Redesigning a nanobody against a PqqD family chaperone

The target is a lasso peptide biosynthesis chaperone of the PqqD family, from Bacillales. Proteins of this family typically bind the leader region of a precursor peptide.

Target sequence: MSTNQSLLPARPIQRETGNIASDMNGEKVLLNVNKGKYFNLGEIGGVIWELLEQPMSIRSIVDQLLSIYAVERATCEQQLLAFLDQLLDEGLIFMHDEVRD

The binder is a nanobody of 117 residues, numbered here straight along the chain rather than by an antibody scheme.

Starting binder sequence: DVQLVESGGGVVQPGGSLRLSCVASGYTFSSLFMGWYRQAPGKEREKVAHIADSGRTYYADSAKGRFTISRDESKNTVYLQMNSLRPEDTAAYYCRAEIIRPGGNYWGQGTLVTVSS

Structure prediction before any mutation:
Amino acid sequence: MSTNQSLLPARPIQRETGNIASDMNGEKVLLNVNKGKYFNLGEIGGVIWELLEQPMSIRSIVDQLLSIYAVERATCEQQLLAFLDQLLDEGLIFMHDEVRD
Amino acid sequence: DVQLVESGGGVVQPGGSLRLSCVASGYTFSSLFMGWYRQAPGKEREKVAHIADSGRTYYADSAKGRFTISRDESKNTVYLQMNSLRPEDTAAYYCRAEIIRPGGNYWGQGTLVTVSS
Repeated sequence: MSTNQSLLPARPIQRETGNIASDMNGEKVLLNVNKGKYFNLGEIGGVIWELLEQPMSIRSIVDQLLSIYAVERATCEQQLLAFLDQLLDEGLIFMHDEVRD
Repeated sequence: DVQLVESGGGVVQPGGSLRLSCVASGYTFSSLFMGWYRQAPGKEREKVAHIADSGRTYYADSAKGRFTISRDESKNTVYLQMNSLRPEDTAAYYCRAEIIRPGGNYWGQGTLVTVSS
């Protein structure tokens, strides 16, 4: 069985530069200048985007979201991981190297 | 895809009550929260209330004590009970659902509430 720690990986995540963000009706919309592509992150995705101005672990992001929204942890973790995978695939965020000390 | 269908709007006298319903259809899944927004003529859309999947609720100051949001998870339905209605509550009321994913924001078409004598 996999030793994957997909729910709470240790590697910090941070947003990439080169995106123009605007708020539209409470939703965060990004324009990636290099690709000319448009991404609507939604309200909660917008909050996550703001948190990612600085490096953050997935655990820290989840804790912040639970503090703000009081949602169920398991659902939040699952949706957050899928969201971050999509942003990573689009080159909107990156992961720092894993710290093993 | 999720579609949201609101119902329950109408015309009511000041002091009256209405109950709005919002049913999610299509793919049905737990959203992190569902809620109600409203937009009066010439004004920006504003949040009225939301309910998280945990059951925790939020109310704007203008709604506190008069409106109650509730959720029937088995039917993917959210209700807004509006009591002691005032003319300033006149607006189009929109249901919203949000999940954490790009494009995971869903809006209904709106239901009109008019409070006038």

Structures and binding outcomes alike were computed here; none was measured. The starting design had no confidently predicted placement on the target, so there were no trustworthy contacts to describe for it. Each round below altered one or two residues of the best design so far, and a change was kept only if the result was predicted to bind better.

1. The first round made two substitutions in the starting design: L to I at position 32, in CDR1, and N to S at position 105, in CDR3. The binder bearing both was predicted to stick to the target better than the starting design, so both were carried forward. I32 now sat against the target's I44, Y69, V71 and Q79, and the backbone of S105 hydrogen-bonded to the target's E27. An oily side chain plausibly suits the I44 and V71 surface, but L is oily too. With no reliable earlier contacts to compare, the gain cannot be assigned to either substitution.

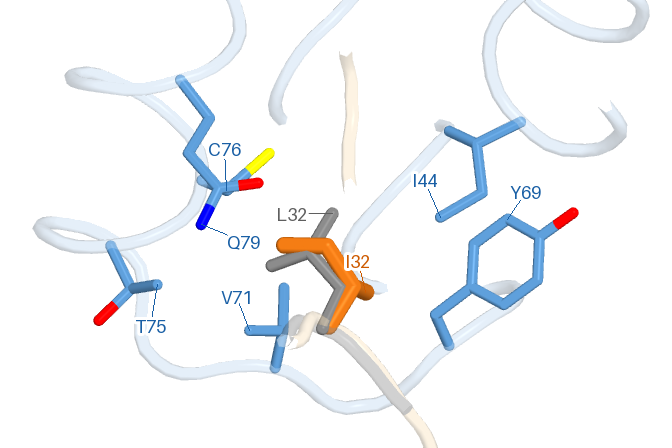
L32I in close-up, with the old side chain in gray, the new one in orange and target residues I44, Y69, V71, T75, C76 and Q79 in blue. Dashes in these pictures mark polar contacts in a single prediction; only those that persist from model to model count as bonds in the text.

2. This round combined F to N at position 29, in CDR1, with I to L at position 99, in CDR3. Scoring of the pair against the target placed it above the best design so far, a predicted gain, and both were kept. The contacts do not explain why. Position 29 had no steady contact before or after, and position 99 only grazed the target's Q79 in both cases. Elsewhere, I32 lost its contact with Q79, H50 lost Y69, and the backbone hydrogen bond from S105 to E27 disappeared.

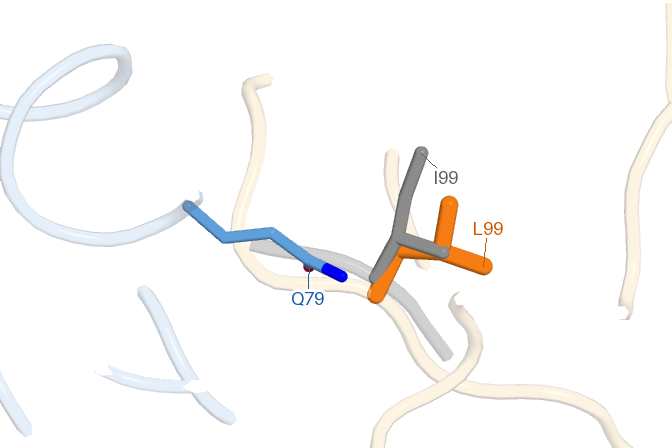
I99L in close-up, with target residue Q79.

3. Two CDR3 substitutions came together: E to D at position 98 and G to L at position 104. Predicted affinity for the target was greatly reduced, and the best design so far stood. In that design, the E98 side chain hydrogen-bonded to the backbone of the target's E43 and I44 and lay against both residues, while G104 lightly touched G42. The variant had no confident placement. D keeps the negative charge but is shorter, so it may not have reached as well; the bulk of L104 could equally be to blame.

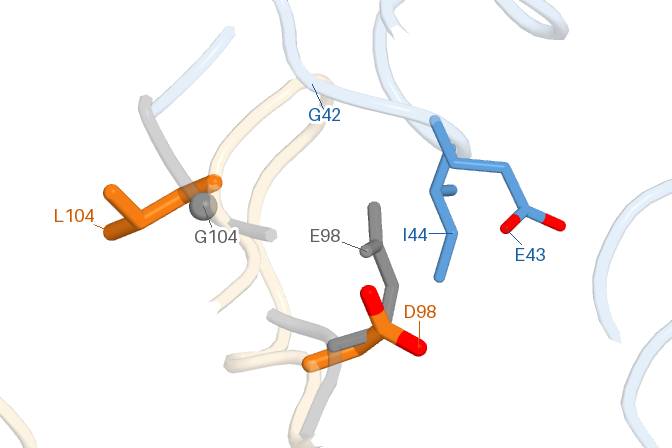
E98D and G104L laid onto the earlier design's pose, with target residues G42, E43 and I44.

4. Next came G to F at position 103 and S to G at position 105, both in CDR3. The binder bearing them was predicted to stick to the target far worse than the best design so far, and neither was kept. G103 had shared a backbone-to-backbone hydrogen bond with the target's N40, and S105 had rested against E27. No reliable placement emerged for the variant. A large ring at 103 may have crowded a spot that had held only a glycine, though the round cannot separate that from the loss of S105.

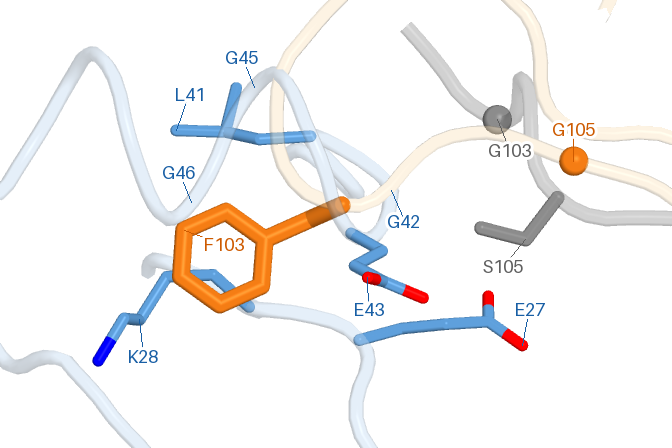
G103F and S105G laid onto the earlier design's pose, with target residues E27, K28, L41, G42, E43, G45 and G46.

5. Here R became F at position 56, in CDR2, and G became S at position 103, in CDR3. Scoring of this pair against the target placed it far below the best design so far, again a prediction, and both were dropped. R56 had lain against the target's A70, and G103 had made its backbone hydrogen bond with N40. The variant's pose was not trustworthy. Even a small side chain at 103 may have been unwelcome, but the exchange of a charged R for an oily F is an equally open explanation.

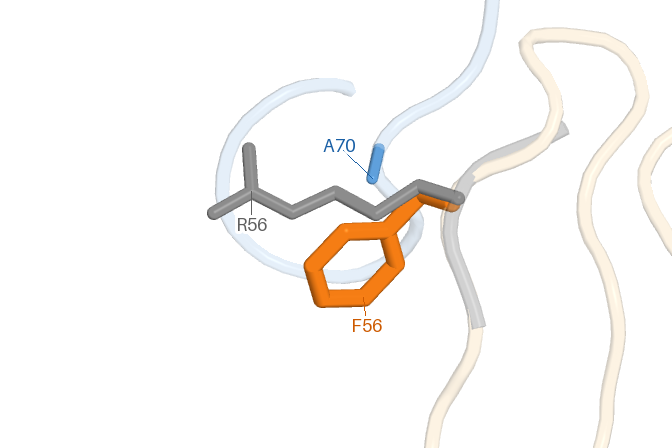
R56F laid onto the earlier design's pose, with target residue A70.

6. A single substitution followed in CDR3: E to S at position 98. Predicted affinity for the target was greatly reduced, so E98 stayed. Its side chain had hydrogen-bonded to the backbone of the target's E43 and I44 and lain along both. With S there, the model settled on no dependable pose. S is shorter and uncharged, so it probably could not replace those contacts. Because nothing else changed, this loss belongs to position 98.

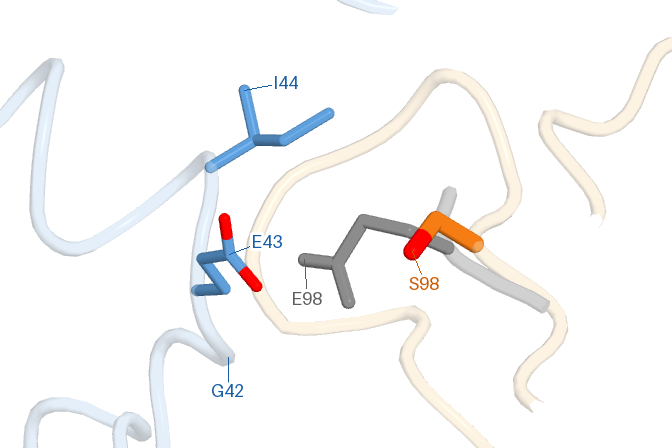
E98S laid onto the earlier design's pose, with target residues G42, E43 and I44.

7. This round joined F to H at position 33, in CDR1, with S to G at position 105, in CDR3. The binder bearing both was predicted to stick to the target far worse than the best design so far, which remained unchanged. F33 had nestled against the target's E43, I44 and Y69, and S105 against E27. The variant could not be placed with confidence. H is smaller and more polar than F, so it may have suited I44 and Y69 less well, but the change at 105 could also have contributed.

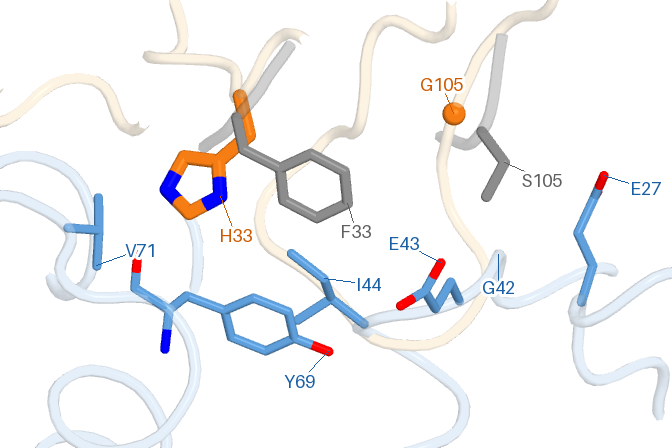
F33H and S105G laid onto the earlier design's pose, with target residues E27, G42, E43, I44, Y69 and V71.

8. One residue changed, at the start of CDR3: R to F at position 96. Scoring of the variant against the target placed it far below the best design so far, as a prediction, and R96 was retained. That R had formed a salt bridge with the target's E43. F carries no charge and cannot form one, which probably accounts for much of the loss. The variant had no confident pose to show what replaced it.

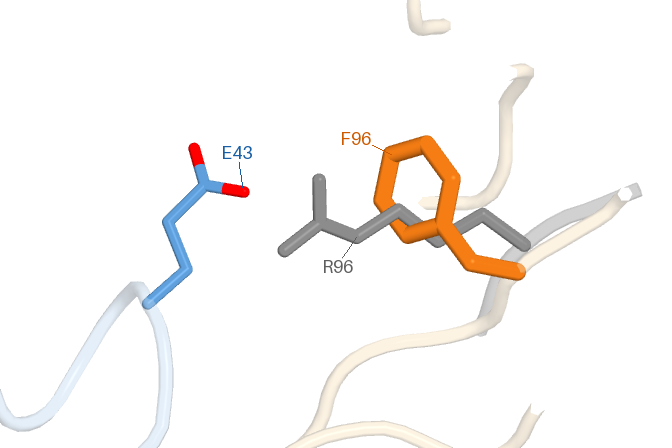
R96F in close-up, with target residue E43.

9. Two CDR1 substitutions were made together: S to G at position 30 and F to I at position 33. Predicted affinity for the target fell sharply, and neither was carried forward. The backbone of S30 had hydrogen-bonded to the target's Q79, while F33 had covered parts of E43, I44 and Y69. No dependable placement was found for the variant. I is oily but lacks the aromatic ring of F, so it may have covered that patch less fully; the contribution of G30 remains unknown.

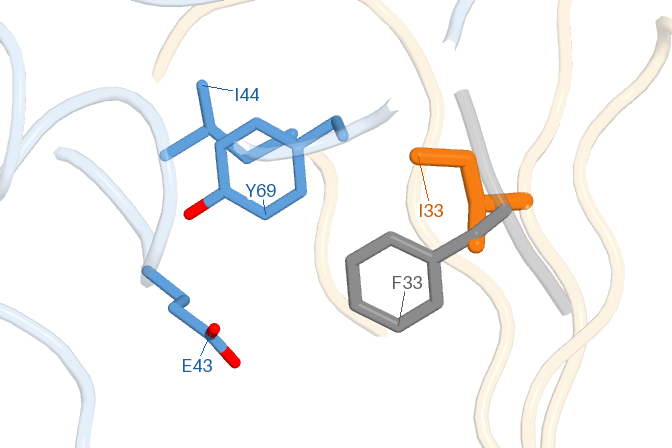
F33I laid onto the earlier design's pose, with target residues E43, I44 and Y69.

10. A single CDR3 substitution was made: R to Y at position 101. The binder bearing it was predicted to stick to the target better than the best design so far, and Y101 was kept. R101 had only brushed the target's L41 and F83. Y101 lay against Q79, A82, F83 and Q86, with its backbone hydrogen-bonding to Q79. The aromatic ring probably suits this partly oily helix face better than a charged chain. N29 also gained a hydrogen bond to Q78 and contact with Q79, and D53 reached V71. In exchange, P102 lost F83 and Q86, and G103 lost its hydrogen bond with N40.

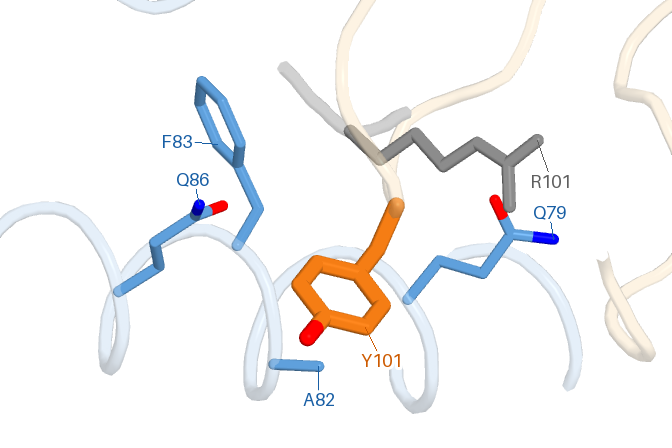
R101Y in close-up, with target residues Q79, A82, F83 and Q86.

11. The new best design then took L to D at position 99 and G to L at position 103, both in CDR3. Scoring of the pair against the target placed it far below the best design so far, by prediction, and both were discarded. L99 had made slight contact with the target's I44 and Q79, and G103 with N40, L41 and F83. The variant's placement was unreliable. A charged D near I44 is a poor chemical match, but the added bulk at 103 may have mattered as much.

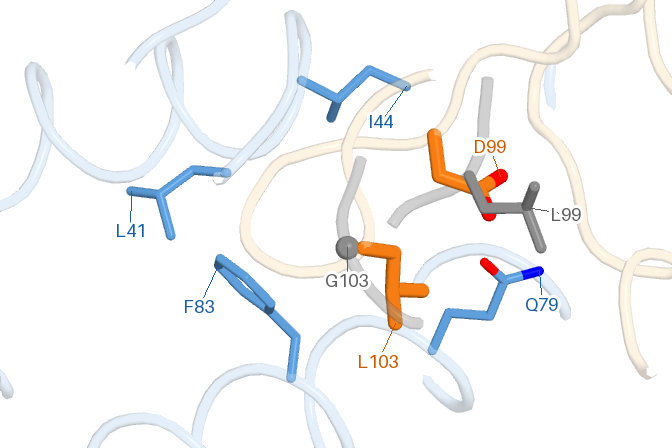
G103L and L99D laid onto the earlier design's pose, with target residues L41, I44, Q79 and F83.

12. Only position 100, in CDR3, changed, from I to Y. Predicted affinity for the target was greatly reduced, and I100 stayed. Its side chain had lain among the target's I44, C76, Q79 and F83, and its backbone had hydrogen-bonded to Q79. The variant had no confident pose. Y is larger and more polar, so it probably did not fit where I had been held. The aromatic ring that was favored at 101 was not favored one residue earlier.

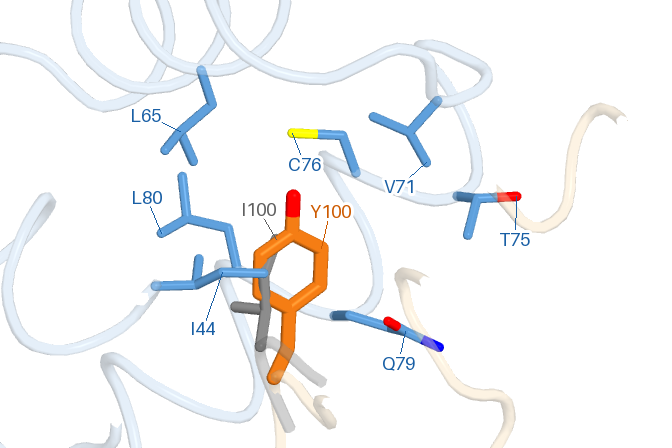
I100Y in close-up, with target residues I44, L65, V71, T75, C76, Q79 and L80.

13. Neighboring CDR3 residues changed together: G to S at position 104 and S to G at position 105. The binder bearing both was predicted to stick to the target worse than the best design so far, a plain loss rather than a drastic one, and neither was kept. G104 had lightly touched the target's L41 and G42; S104 grazed E27 and N40 instead. S105 had rested on E27, its side chain hydrogen-bonding to the backbone of E43; G105, with no side chain to do this, made no steady contact. The salt bridge from R96 moved from E43 to E27, K47 formed one with E43, and F33 touched I44. D53 lost V71, and S54 lost a backbone hydrogen bond with A70.

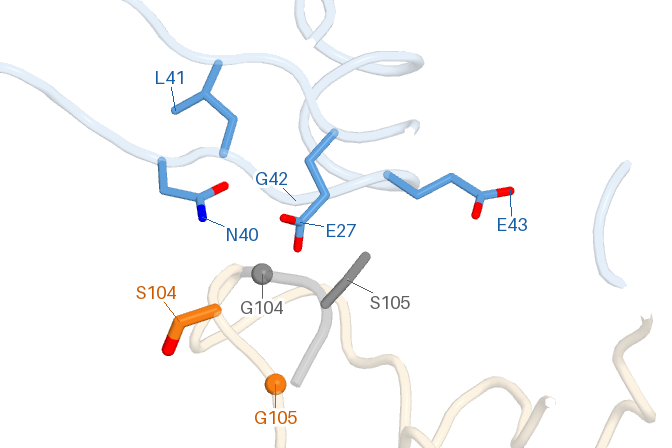
G104S and S105G in close-up, with target residues E27, N40, L41, G42 and E43.

14. This round made one substitution in CDR2: Y to E at position 58. Scoring of the variant against the target placed it above the best design so far, a predicted gain, and E58 was carried forward. Position 58 made no steady contact either before or after. Nearby, N29 lost its hydrogen bond to the target's Q78, and D53 lost V71. Nothing in the contacts accounts for the improvement.

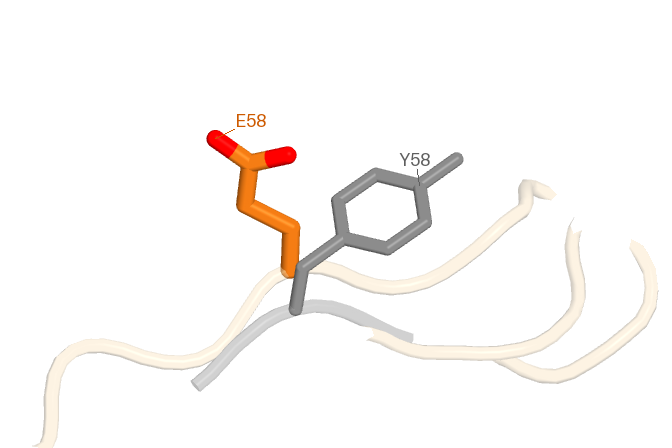
Y58E in close-up, with no target residue close enough to be drawn.

15. In CDR1, I changed to L at position 32. Predicted affinity for the target was greatly reduced, and I32 remained. I32 had touched the target's I44, Y69 and V71; L32 kept I44 and V71 but exchanged Y69 for T75. D53 gained contacts with V71 and E72, including a hydrogen bond from its side chain to the backbone of E72, while S54 lost both its backbone hydrogen bond and its packing with A70. The two side chains are equally oily and differ only in shape, so shape may matter here, though so large a drop is not fully explained.

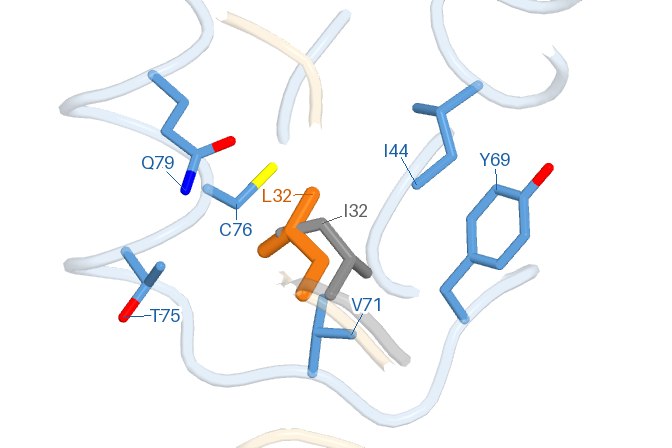
I32L in close-up, with target residues I44, Y69, V71, T75, C76 and Q79.

16. I to Y at position 32, in CDR1, was paired with S to D at position 105, in CDR3. The binder bearing both was predicted to stick to the target far worse than the best design so far, which was left as it stood. I32 had touched the target's I44, Y69 and V71, and S105 had met E27 and the backbone of E43. No trustworthy pose came back. D105 would bring a negative charge toward two acidic residues, a likely handicap, but the larger Y32 may share the blame.

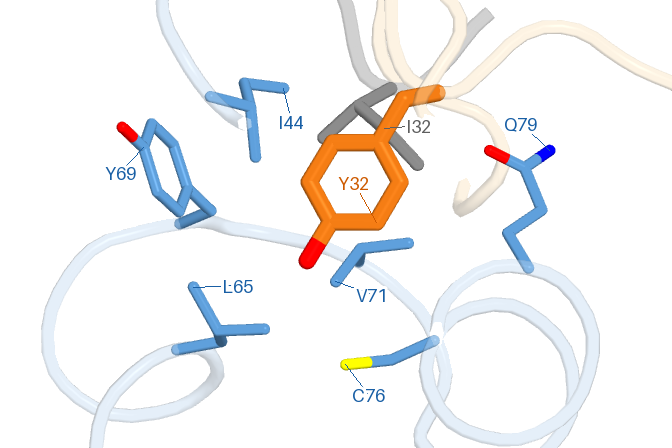
I32Y in close-up, with target residues I44, L65, Y69, V71, C76 and Q79.

The best design overall was therefore the one from round 14, carrying N29, I32, E58, L99, Y101 and S105. It was predicted to bind far better than the starting design, with a confidently modelled interface.

Final binder sequence: DVQLVESGGGVVQPGGSLRLSCVASGYTNSSIFMGWYRQAPGKEREKVAHIADSGRTEYADSAKGRFTISRDESKNTVYLQMNSLRPEDTAAYYCRAELIYPGGSYWGQGTLVTVSS

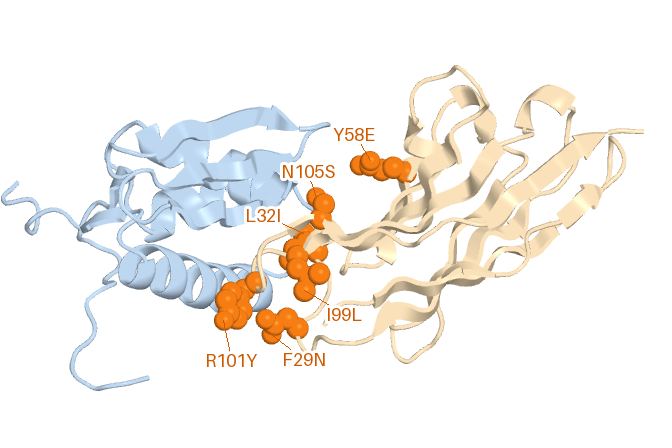
The whole final complex, with the target in pale blue, the binder in pale orange and the side chains that differ from the start as orange spheres.

What this target wants from a binder, as far as these predictions go, is a CDR3 that matches both charge and oil. Around the target's E43, they favor a positive R at 96 and a full-length E at 98, whose side chain reaches the backbone of E43 and I44 despite the like charge nearby. Removing either charge was costly on its own. Along the helix bearing C76, Q79 and F83, they favor a compact, oily I at 100 and an aromatic Y at 101; the two positions are not interchangeable.

In CDR1, I at 32 was favored over L against I44, Y69 and V71, and F at 33 suits the same neighborhood, although its replacements always came with another change. In CDR2, S54 and R56 rest on A70, but R56 was never changed alone.

The predictions also favor G at 103 and 104 and S at 105, near the target's E27 and the strand from N40 to G42. Every alternative there lost, but always in a pair, so the advice to avoid side chains at 103 and 104, or G or D at 105, is provisional. The gains that came with N29, L99 and E58 have no clear contact-based explanation, and are better treated as observations than as rules.